# A nanobody against a fungal hemerythrin-like protein

A phenylalanine ends the target's chain, placing an aromatic ring and the terminal carboxylate in a loop at an otherwise largely helical site. The target was a hemerythrin-like domain-containing protein from Agaricomycetes, possibly just one domain of it, and the binder was a nanobody.

Target sequence: MSRIVSTIRSLAQRPYFSNLFSSSRATKRPQSPTNSITTMSTSAMEERRWNRLSEHMNQFHEHFKREFNELYDLADGSFNKRGMNLRLYLRKADDLCRFLTNHHTIEERHVFPLLGKRMPEFRANKEHIKSHQGIHDGLDKLTALLEKWKADPKEYSPEDMRACLDSWREVLFIHLDAEVRDLGGENLKKYWTLKEVERFPF

Starting nanobody: QVKLEESGGGLVQAGGSLRLSCAASGRTELIYPMGWFRQTPGKERELVAAIDFLLGLIHYADSVKGRFTISRDNAKSTVYLQMNSLKPEDTAVYYCAAKLLLSPNAYWGPGTQVTVSS

Modelled complex:
């Protein structure tokens, strides 16, 4: 029997928290670089260091995509089959709005200005900021619908929910992928040294 | 770039309550989760409670569910751990931890002792 708990756990809550705050491994030591079977080459290890930002950002972005798609898929009332009533479904949607807005606000305030010192694609008048504006517009539309339905649940419309999500899905998904690509090591190497990347405050 | 300072520890009788605070300073807008860990001598640090501001998730260890509550004051960059119905088994050094957006580094406070006498 698939339990609702197991479905919620697919959101990676337990492994996510247990690994978040890992410190240095006191009892584990790095393997020798000369161990040919388990040893990554120096260039492969360096490539992972170059891609740390993009891989980490992608974890957040894939979470937002999954949440967005789940809201779309469940909009027809099938959230009831997942053990949610409408109120919980609307709260899930409100959570996406709040956290995605916060994520983009943090990027605009703290991430993009640092990267934009050298990287044109992250400067204020460029593609990523403009995409954020389109996404904010989509979030505003969704938020207005959620406020309406929280005040009067009988007005809930699966068709209006899906139409709203469809209206900004492509702007969101293209942006989330483009940002991860622009944070990739191949692009970072054009502008930064590895030491500089590893010392970013974010 | 982030500094954490715990407070609120001390000695309390079993069944009592304590409220731990963790004040963050520095680049606090980049902190996306904060949590509380505890450690007894000779054992590994264990996660007690955590809150993720970016994904909106809260987690409690099974041993503290229903007794402990984690909360946040965004205006002061402070996270709290309200500890009720304390047991001698809750005796430990409690550490606050935070992680920055995209950073591999976790930041830790110096810890605060909680001692629950029977």
């Amino acid at each position: 029997m698939s339990r609702i708990v197991s479905t919620i756990r697919s959101l990676a809550q337990r492994p996510y928290f247990s690994n978040l705050f890992s410190s240095s491994r006191a009892t584990k030591r790095p393997q020798s670089p000369t161990n040919s079977i388990t040893t990554m080459s120096t260039s492969a290890m360096e490539e992972r260091r170059w891609n740390r930002l993009s891989e980490h950002m992608n974890q957040f972005h894939e979470h937002f995509k999954r949440e967005f798609n789940e809201l779309y898929d469940l909009a027809d009332g099938s959230f009831n089959k997942r053990g949610m009533n409408l109120r919980l479904y609307l709260r899930k949607a409100d959570d996406l709005c709040r956290f995605l807005t916060n994520h983009h606000t943090i990027e605009e305030r703290h991430v993009f200005p640092l990267l934009g010192k050298r990287m044109p694609e992250f400067r204020a008048n460029k593609e990523h900021i403009k995409s954020h504006q389109g996404i904010h517009d989509g979030l505003d539309k969704l938020t207005a619908l959620l406020e309406k339905w929280k005040a009067d649940p009988k007005e809930y419309s699966p068709e209006d929910m899906r139409a709203c999500l469809d209206s900004w899905r492509e702007v969101l998904f293209i942006h989330l992928d483009a940002e991860v690509r622009d944070l990739g090591g191949e692009n970072l190497k054009k502008y930064w040294t590895l030491k500089e990347v590893e010392r970013f405050p974010f | 770039q982030v500094k954490l300072e715990e407070s609120g520890g001390g000695l309390v009788q079993a069944g009592g309550s304590l409220r731990l605070s963790c004040a963050a300073s520095g680049r606090t807008e980049l902190i996306y989760p904060m949590g509380w860990f505890r450690q007894t001598p000779g054992k590994e640090r264990e996660l007690v409670a955590a809150i993720d501001f970016l994904l909106g998730l809260i987690h409690y260890a099974d041993s503290v569910k229903g007794r402990f509550t984690i909360s946040r004051d965004n205006a002061k960059s402070t996270v709290y751990l309200q500890m009720n119905s304390l047991k001698p088994e809750d005796t430990a050094v409690y550490y606050c931890a935070a992680k920055l957006l995209l950073s591999p580094n976790a930041y830790w406070g110096p810890g605060t002792q909680v001692t629950v006498s029977s």

All structures and effects described here were predicted by computation and judged at the binding interface; none was measured. Residues are numbered sequentially along each chain, without an antibody numbering scheme. Every swap was made in the nanobody, and each variant was compared with the parent sequence, meaning the best design up to that point. The starting nanobody had no reliably modelled position on the target.

## Y32Q

Introducing Y32Q was predicted to weaken binding. The swap replaced an aromatic ring in CDR1 with a smaller, flexible amide. Neither version settled into a trustworthy pose, so no particular contact could explain the difference, and the tyrosine stayed.

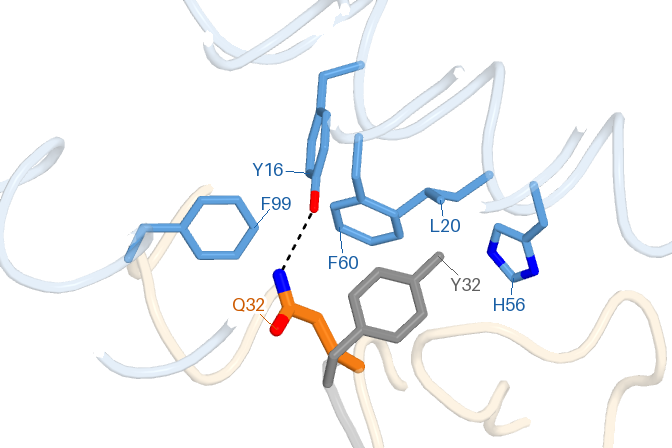
Y32Q near target Y16, L20, H56 and F60, with the old side chain in gray, the new one in orange and the target's residues in blue. Dashes in these pictures mark polar contacts in a single prediction; a bond that most other predictions lack is treated as absent in the text.

## L54D

With L54D, predicted binding deteriorated relative to the parent sequence. A hydrophobic CDR2 side chain became a carboxylate, which is costly to bury without a polar partner. The placement was uncertain before and after, so that cost was only a possible cause. Leucine was kept.

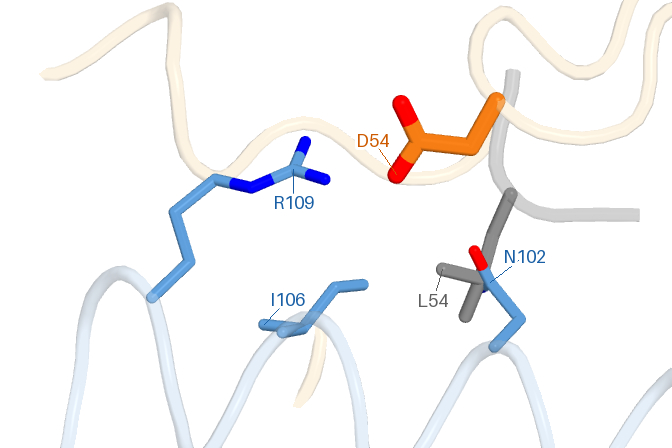
L54D near target N102, I106 and R109, with the old binder laid onto the new pose.

## F53L

F53L was examined next, and it diminished computed binding. This CDR2 position stayed hydrophobic but lost its flat ring. With no dependable complex for either sequence, the loss had no structural explanation, and the swap was dropped.

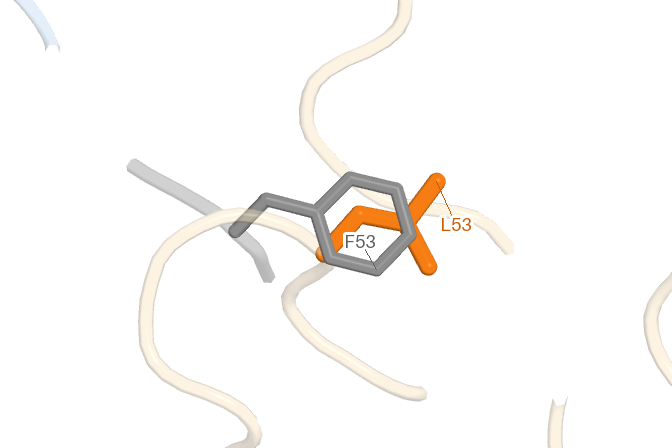
F53L, with no target residue close enough to be drawn.

## D52E

The D52E variant came out behind the parent sequence in the predictions. It kept a negative charge in CDR2 and extended its reach by a methylene group. The longer acid did not give the nanobody a definite position and was discarded.

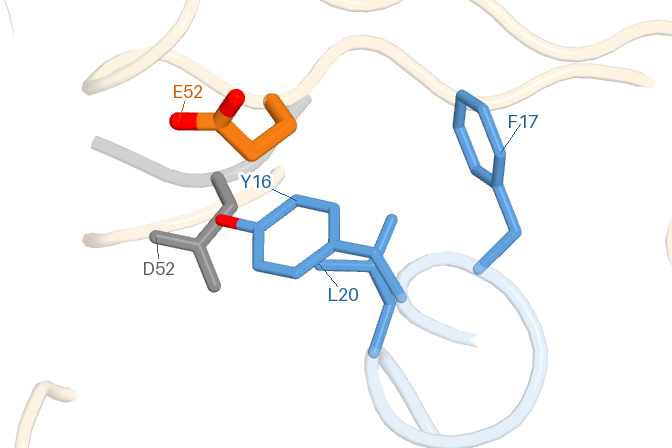
D52E near target Y16, F17 and L20.

## Y32M

When Y32M was introduced, modelled binding weakened. Methionine offered CDR1 a pliable, nonpolar chain in place of tyrosine's ring and hydroxyl. Like glutamine, it left the pose unresolved, and the parent sequence stood.

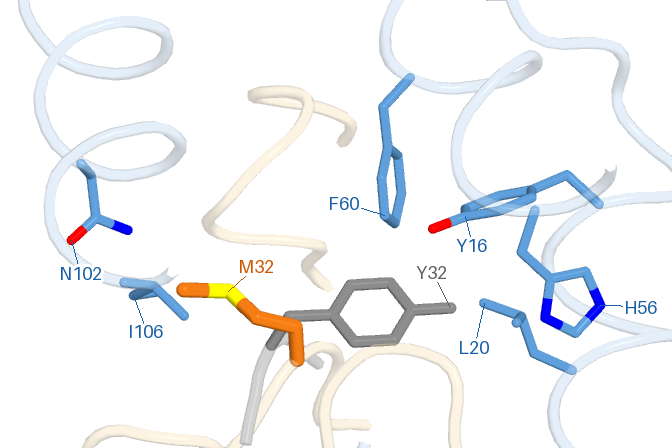
Y32M near target Y16, L20, H56, F60, N102 and I106.

## L54F, A97M and L102V

With L54F, A97M and L102V together, predicted binding fell below that of the parent sequence. The first two added bulk in CDR2 and at the base of CDR3, while the third shortened a CDR3 side chain. No reliable pose appeared, the effects could not be separated, and none was retained.

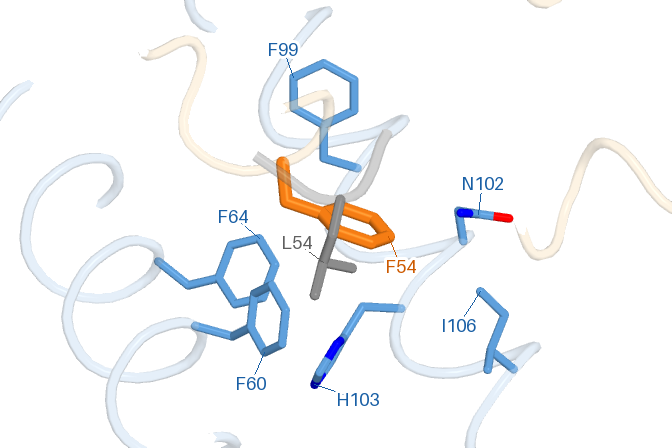
L54F near target F60, F64, F99, N102, H103 and I106.

## G35Y

The next variant carried G35Y, which reduced computed binding. A large ring at a CDR1 position that had no side chain could have crowded its neighbors, but the models were too uncertain to show this. Glycine remained.

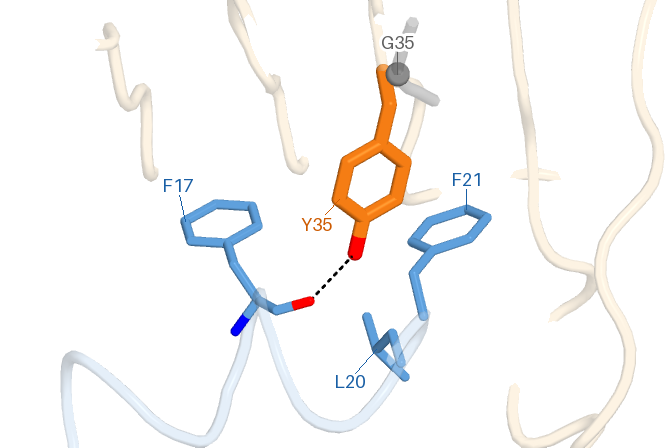
G35Y near target F17, L20 and F21.

## K99Y

K99Y was predicted to trail the parent sequence. It exchanged a positive charge in CDR3 for an aromatic ring. Both sequences lacked a credible pose, leaving no contacts to account for the result, and lysine was kept.

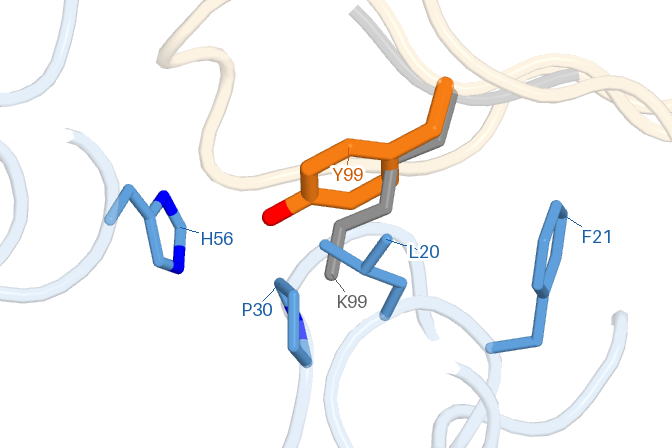
K99Y near target L20, F21, P30 and H56.

## G56R, L57S and L102Q

Introducing G56R, L57S and L102Q was expected to weaken binding. The set added a charge to CDR2 and replaced leucines in CDR2 and CDR3 with polar residues. The placement stayed unresolved and no single swap could be blamed. The starting design remained the parent sequence.

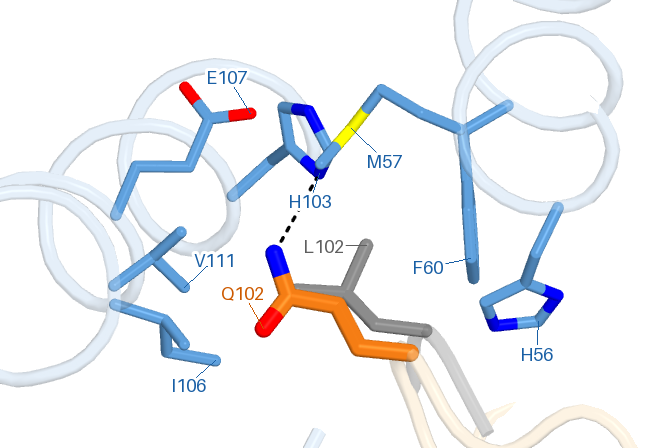
L102Q near target H56, M57, F60, H103, I106, E107 and V111, with the old binder laid onto the new pose.

## L101F

With L101F, predicted binding improved greatly over the parent sequence. The CDR3 leucine had belonged to a nanobody with no dependable pose. The phenylalanine now lay against target M57, F60, H103, I106, E107 and V111, drawn from two helical stretches.

This patch was largely nonpolar and included aromatic rings of its own. A broad, rigid ring probably spanned it better than leucine could, giving the nanobody an anchor. The variant became the parent sequence.

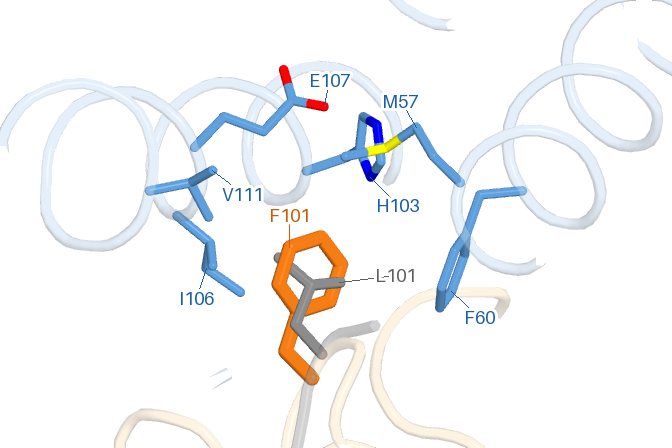
L101F among target M57, F60, H103, I106, E107 and V111.

## Y32Q, P33A and N105Y

Y32Q, P33A and N105Y were examined together, and they enhanced computed binding. In CDR1, Y32 had rested against target L20, H56 and F60 and hydrogen-bonded to H56. Q32 kept the packing with L20 and F60, while its amide allowed a hydrogen bond to target Y16 instead. Binder P33 had packed against target L20 and F21, which A33 only grazed. Position 105 in CDR3 made no persistent contact as either residue.

Elsewhere, binder K99 traded a hydrogen bond to the backbone of target L20 for packing against that residue, and binder A106 reached target F21. Binder R27 lost its hydrogen bond to the backbone of target P201, and binder L57 left target H63.

These mixed changes did not single out a cause. Y32Q alone had fared worse in the starting design, so its value may have depended on its companions or on F101. All three swaps were carried forward.

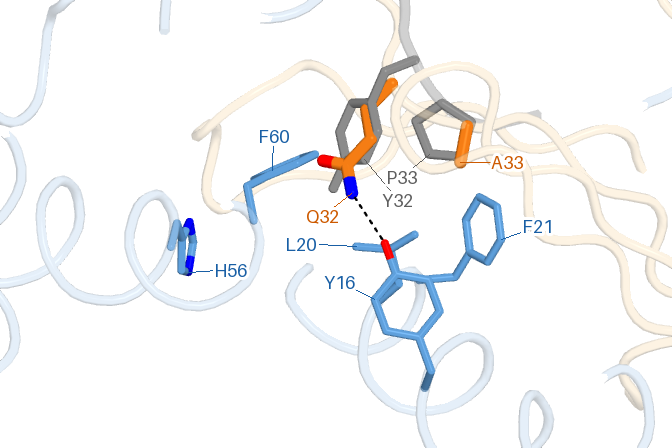
Y32Q and P33A near target Y16, L20, F21, H56 and F60.

## F101Y

F101Y came out about level with the parent sequence in predicted binding. The tyrosine kept phenylalanine's contacts with target F60, I106 and V111 but lost those with M57 and H103, while binder L102 gained contact with F60. The ring seemed to be the important feature, with the hydroxyl tolerated but bringing no net benefit. F101 stayed.

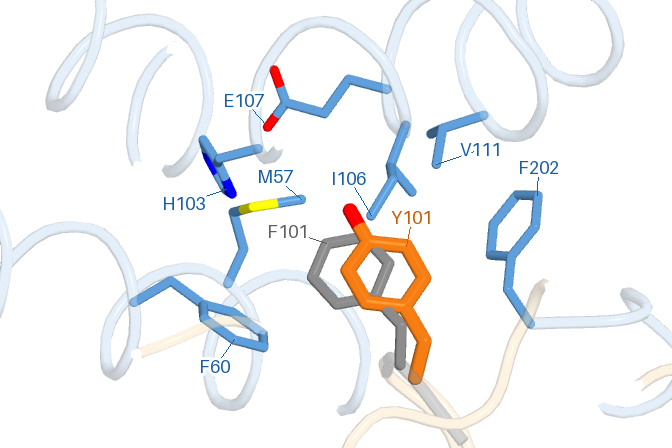
F101Y among target M57, F60, H103, I106, E107, V111 and F202.

## M34V

When M34V was introduced, modelled binding stayed about the same. Both the methionine and the shorter valine merely brushed target F21, suggesting that this CDR1 side chain contributed little to the interface. The swap was not kept.

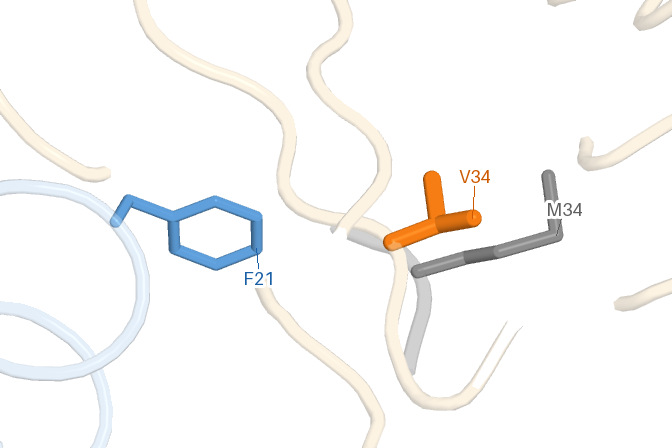
M34V near target F21.

## L102F

With L102F, predicted binding deteriorated sharply. In the parent sequence, this CDR3 leucine packed against target L53, H56, M57 and F202, and its backbone hydrogen-bonded to target R52 and H56. With phenylalanine, the nanobody no longer had a reliable pose.

The leucine probably occupied a snug space where a wider, stiffer ring could not sit without displacing the backbone and its hydrogen bonds. L102 was retained.

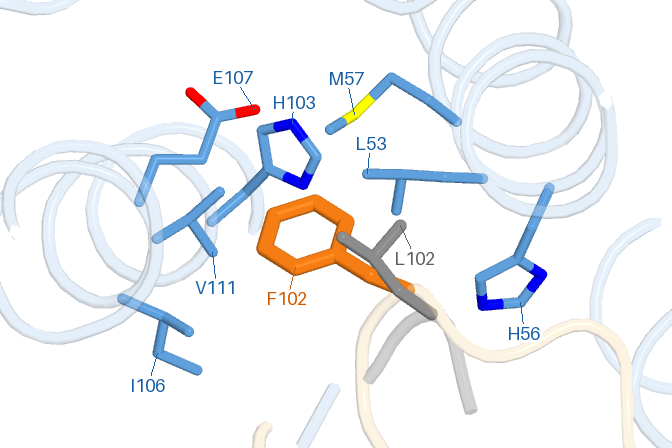
L102F near target L53, H56, M57, H103, I106, E107 and V111.

## F101V

F101V was examined next, and it greatly diminished computed binding. Whereas phenylalanine reached target M57, F60, H103, I106 and V111, valine touched only F60. Hydrophobicity alone appeared insufficient here, since both aromatic residues served well and both smaller aliphatic ones served poorly. Phenylalanine was kept.

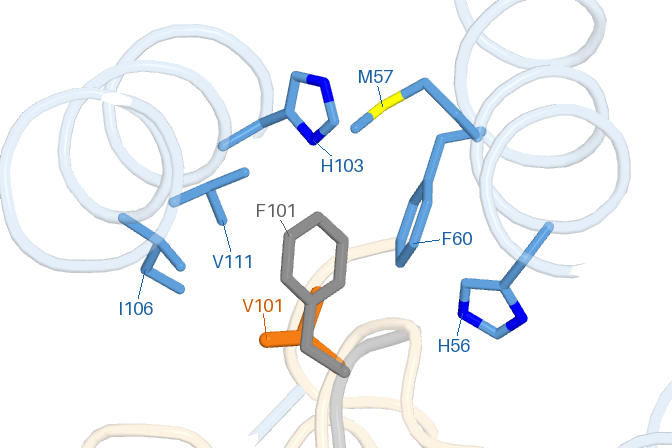
F101V near target H56, M57, F60, H103, I106 and V111.

## D52N

D52N came out ahead of the parent sequence in the predictions. The CDR2 aspartate had hydrogen-bonded to target Y16 and packed against Y16 and F17. With asparagine the pose shifted, and the side chain lay against target F21 instead. Binder L47 and H59 also gained contact with F21, and binder L57 returned to target H63. Meanwhile, binder R27 left target P201, binder F37 left F21, and binder Q32 lost its hydrogen bond to Y16.

A neutral amide may have been easier to bury beside these aromatic rings than a carboxylate, which would also fit the earlier result with the still-charged D52E. Because the whole pose moved, the gain could not be tied to one contact. The swap was kept.

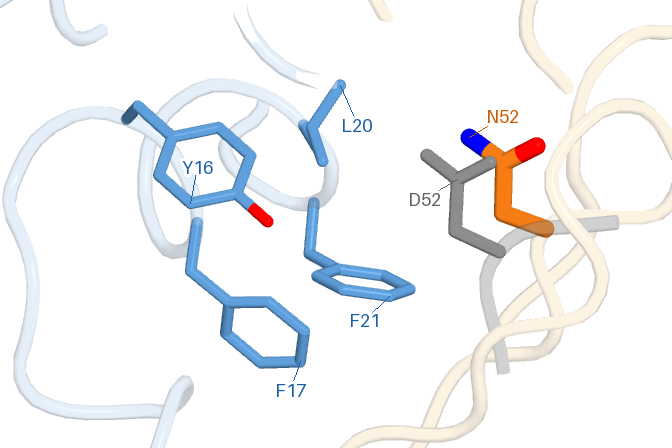
D52N near target Y16, F17, L20 and F21.

## The resulting design

The best design overall combined Y32Q, P33A, D52N, L101F and N105Y. It was predicted to bind far better than the starting nanobody, and its interface was modelled with confidence.

Final nanobody: QVKLEESGGGLVQAGGSLRLSCAASGRTELIQAMGWFRQTPGKERELVAAINFLLGLIHYADSVKGRFTISRDNAKSTVYLQMNSLKPEDTAVYYCAAKLFLSPYAYWGPGTQVTVSS

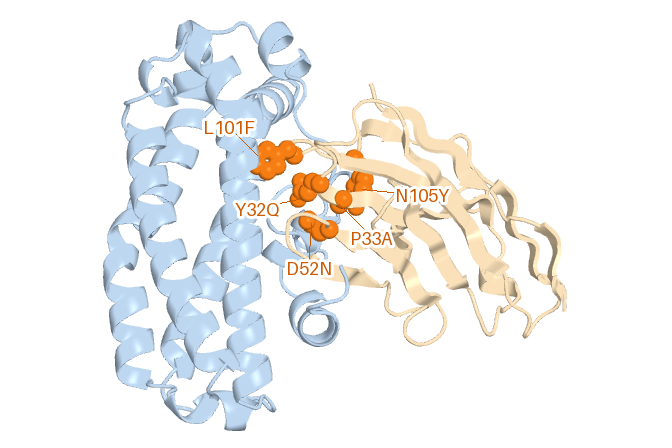
The whole final complex, with the target in pale blue, the binder in pale orange and the side chains that differ from the start as orange spheres.

## What the target wanted from a binder

Above all, the predictions favored an aromatic ring at binder position 101, lying against target F60, H103, I106, E107 and V111. Phenylalanine and tyrosine served about equally. Next to it they favored leucine at 102, packed against target L53, H56, M57, F60 and F202, with its backbone hydrogen-bonded to R52. Binder S103 added hydrogen bonds to target R52 and the backbone of the terminal F202, while binder L100 packed against F202 and P104 against H56.

The CDR2 leucines extended this nonpolar surface in the final model. Binder L54 met target F60 and I106, L55 met L20, F60, H63 and F64, and L57 met F17 and H63. In CDR1, binder L30 touched target H110 and Q32 touched F60. Target F21 gathered another cluster, made of binder L47, A50, N52, H59 and Y105, and there the predictions preferred a neutral amide at 52. Most of these supporting positions were never varied alone in a reliable pose, so their needs were less certain.

The predictions argued against a small aliphatic residue at 101, a phenylalanine at 102 and, less strongly, an acid at 52. Overall they favored well-fitted nonpolar packing, with a ring where the target offered room and a leucine where it apparently did not.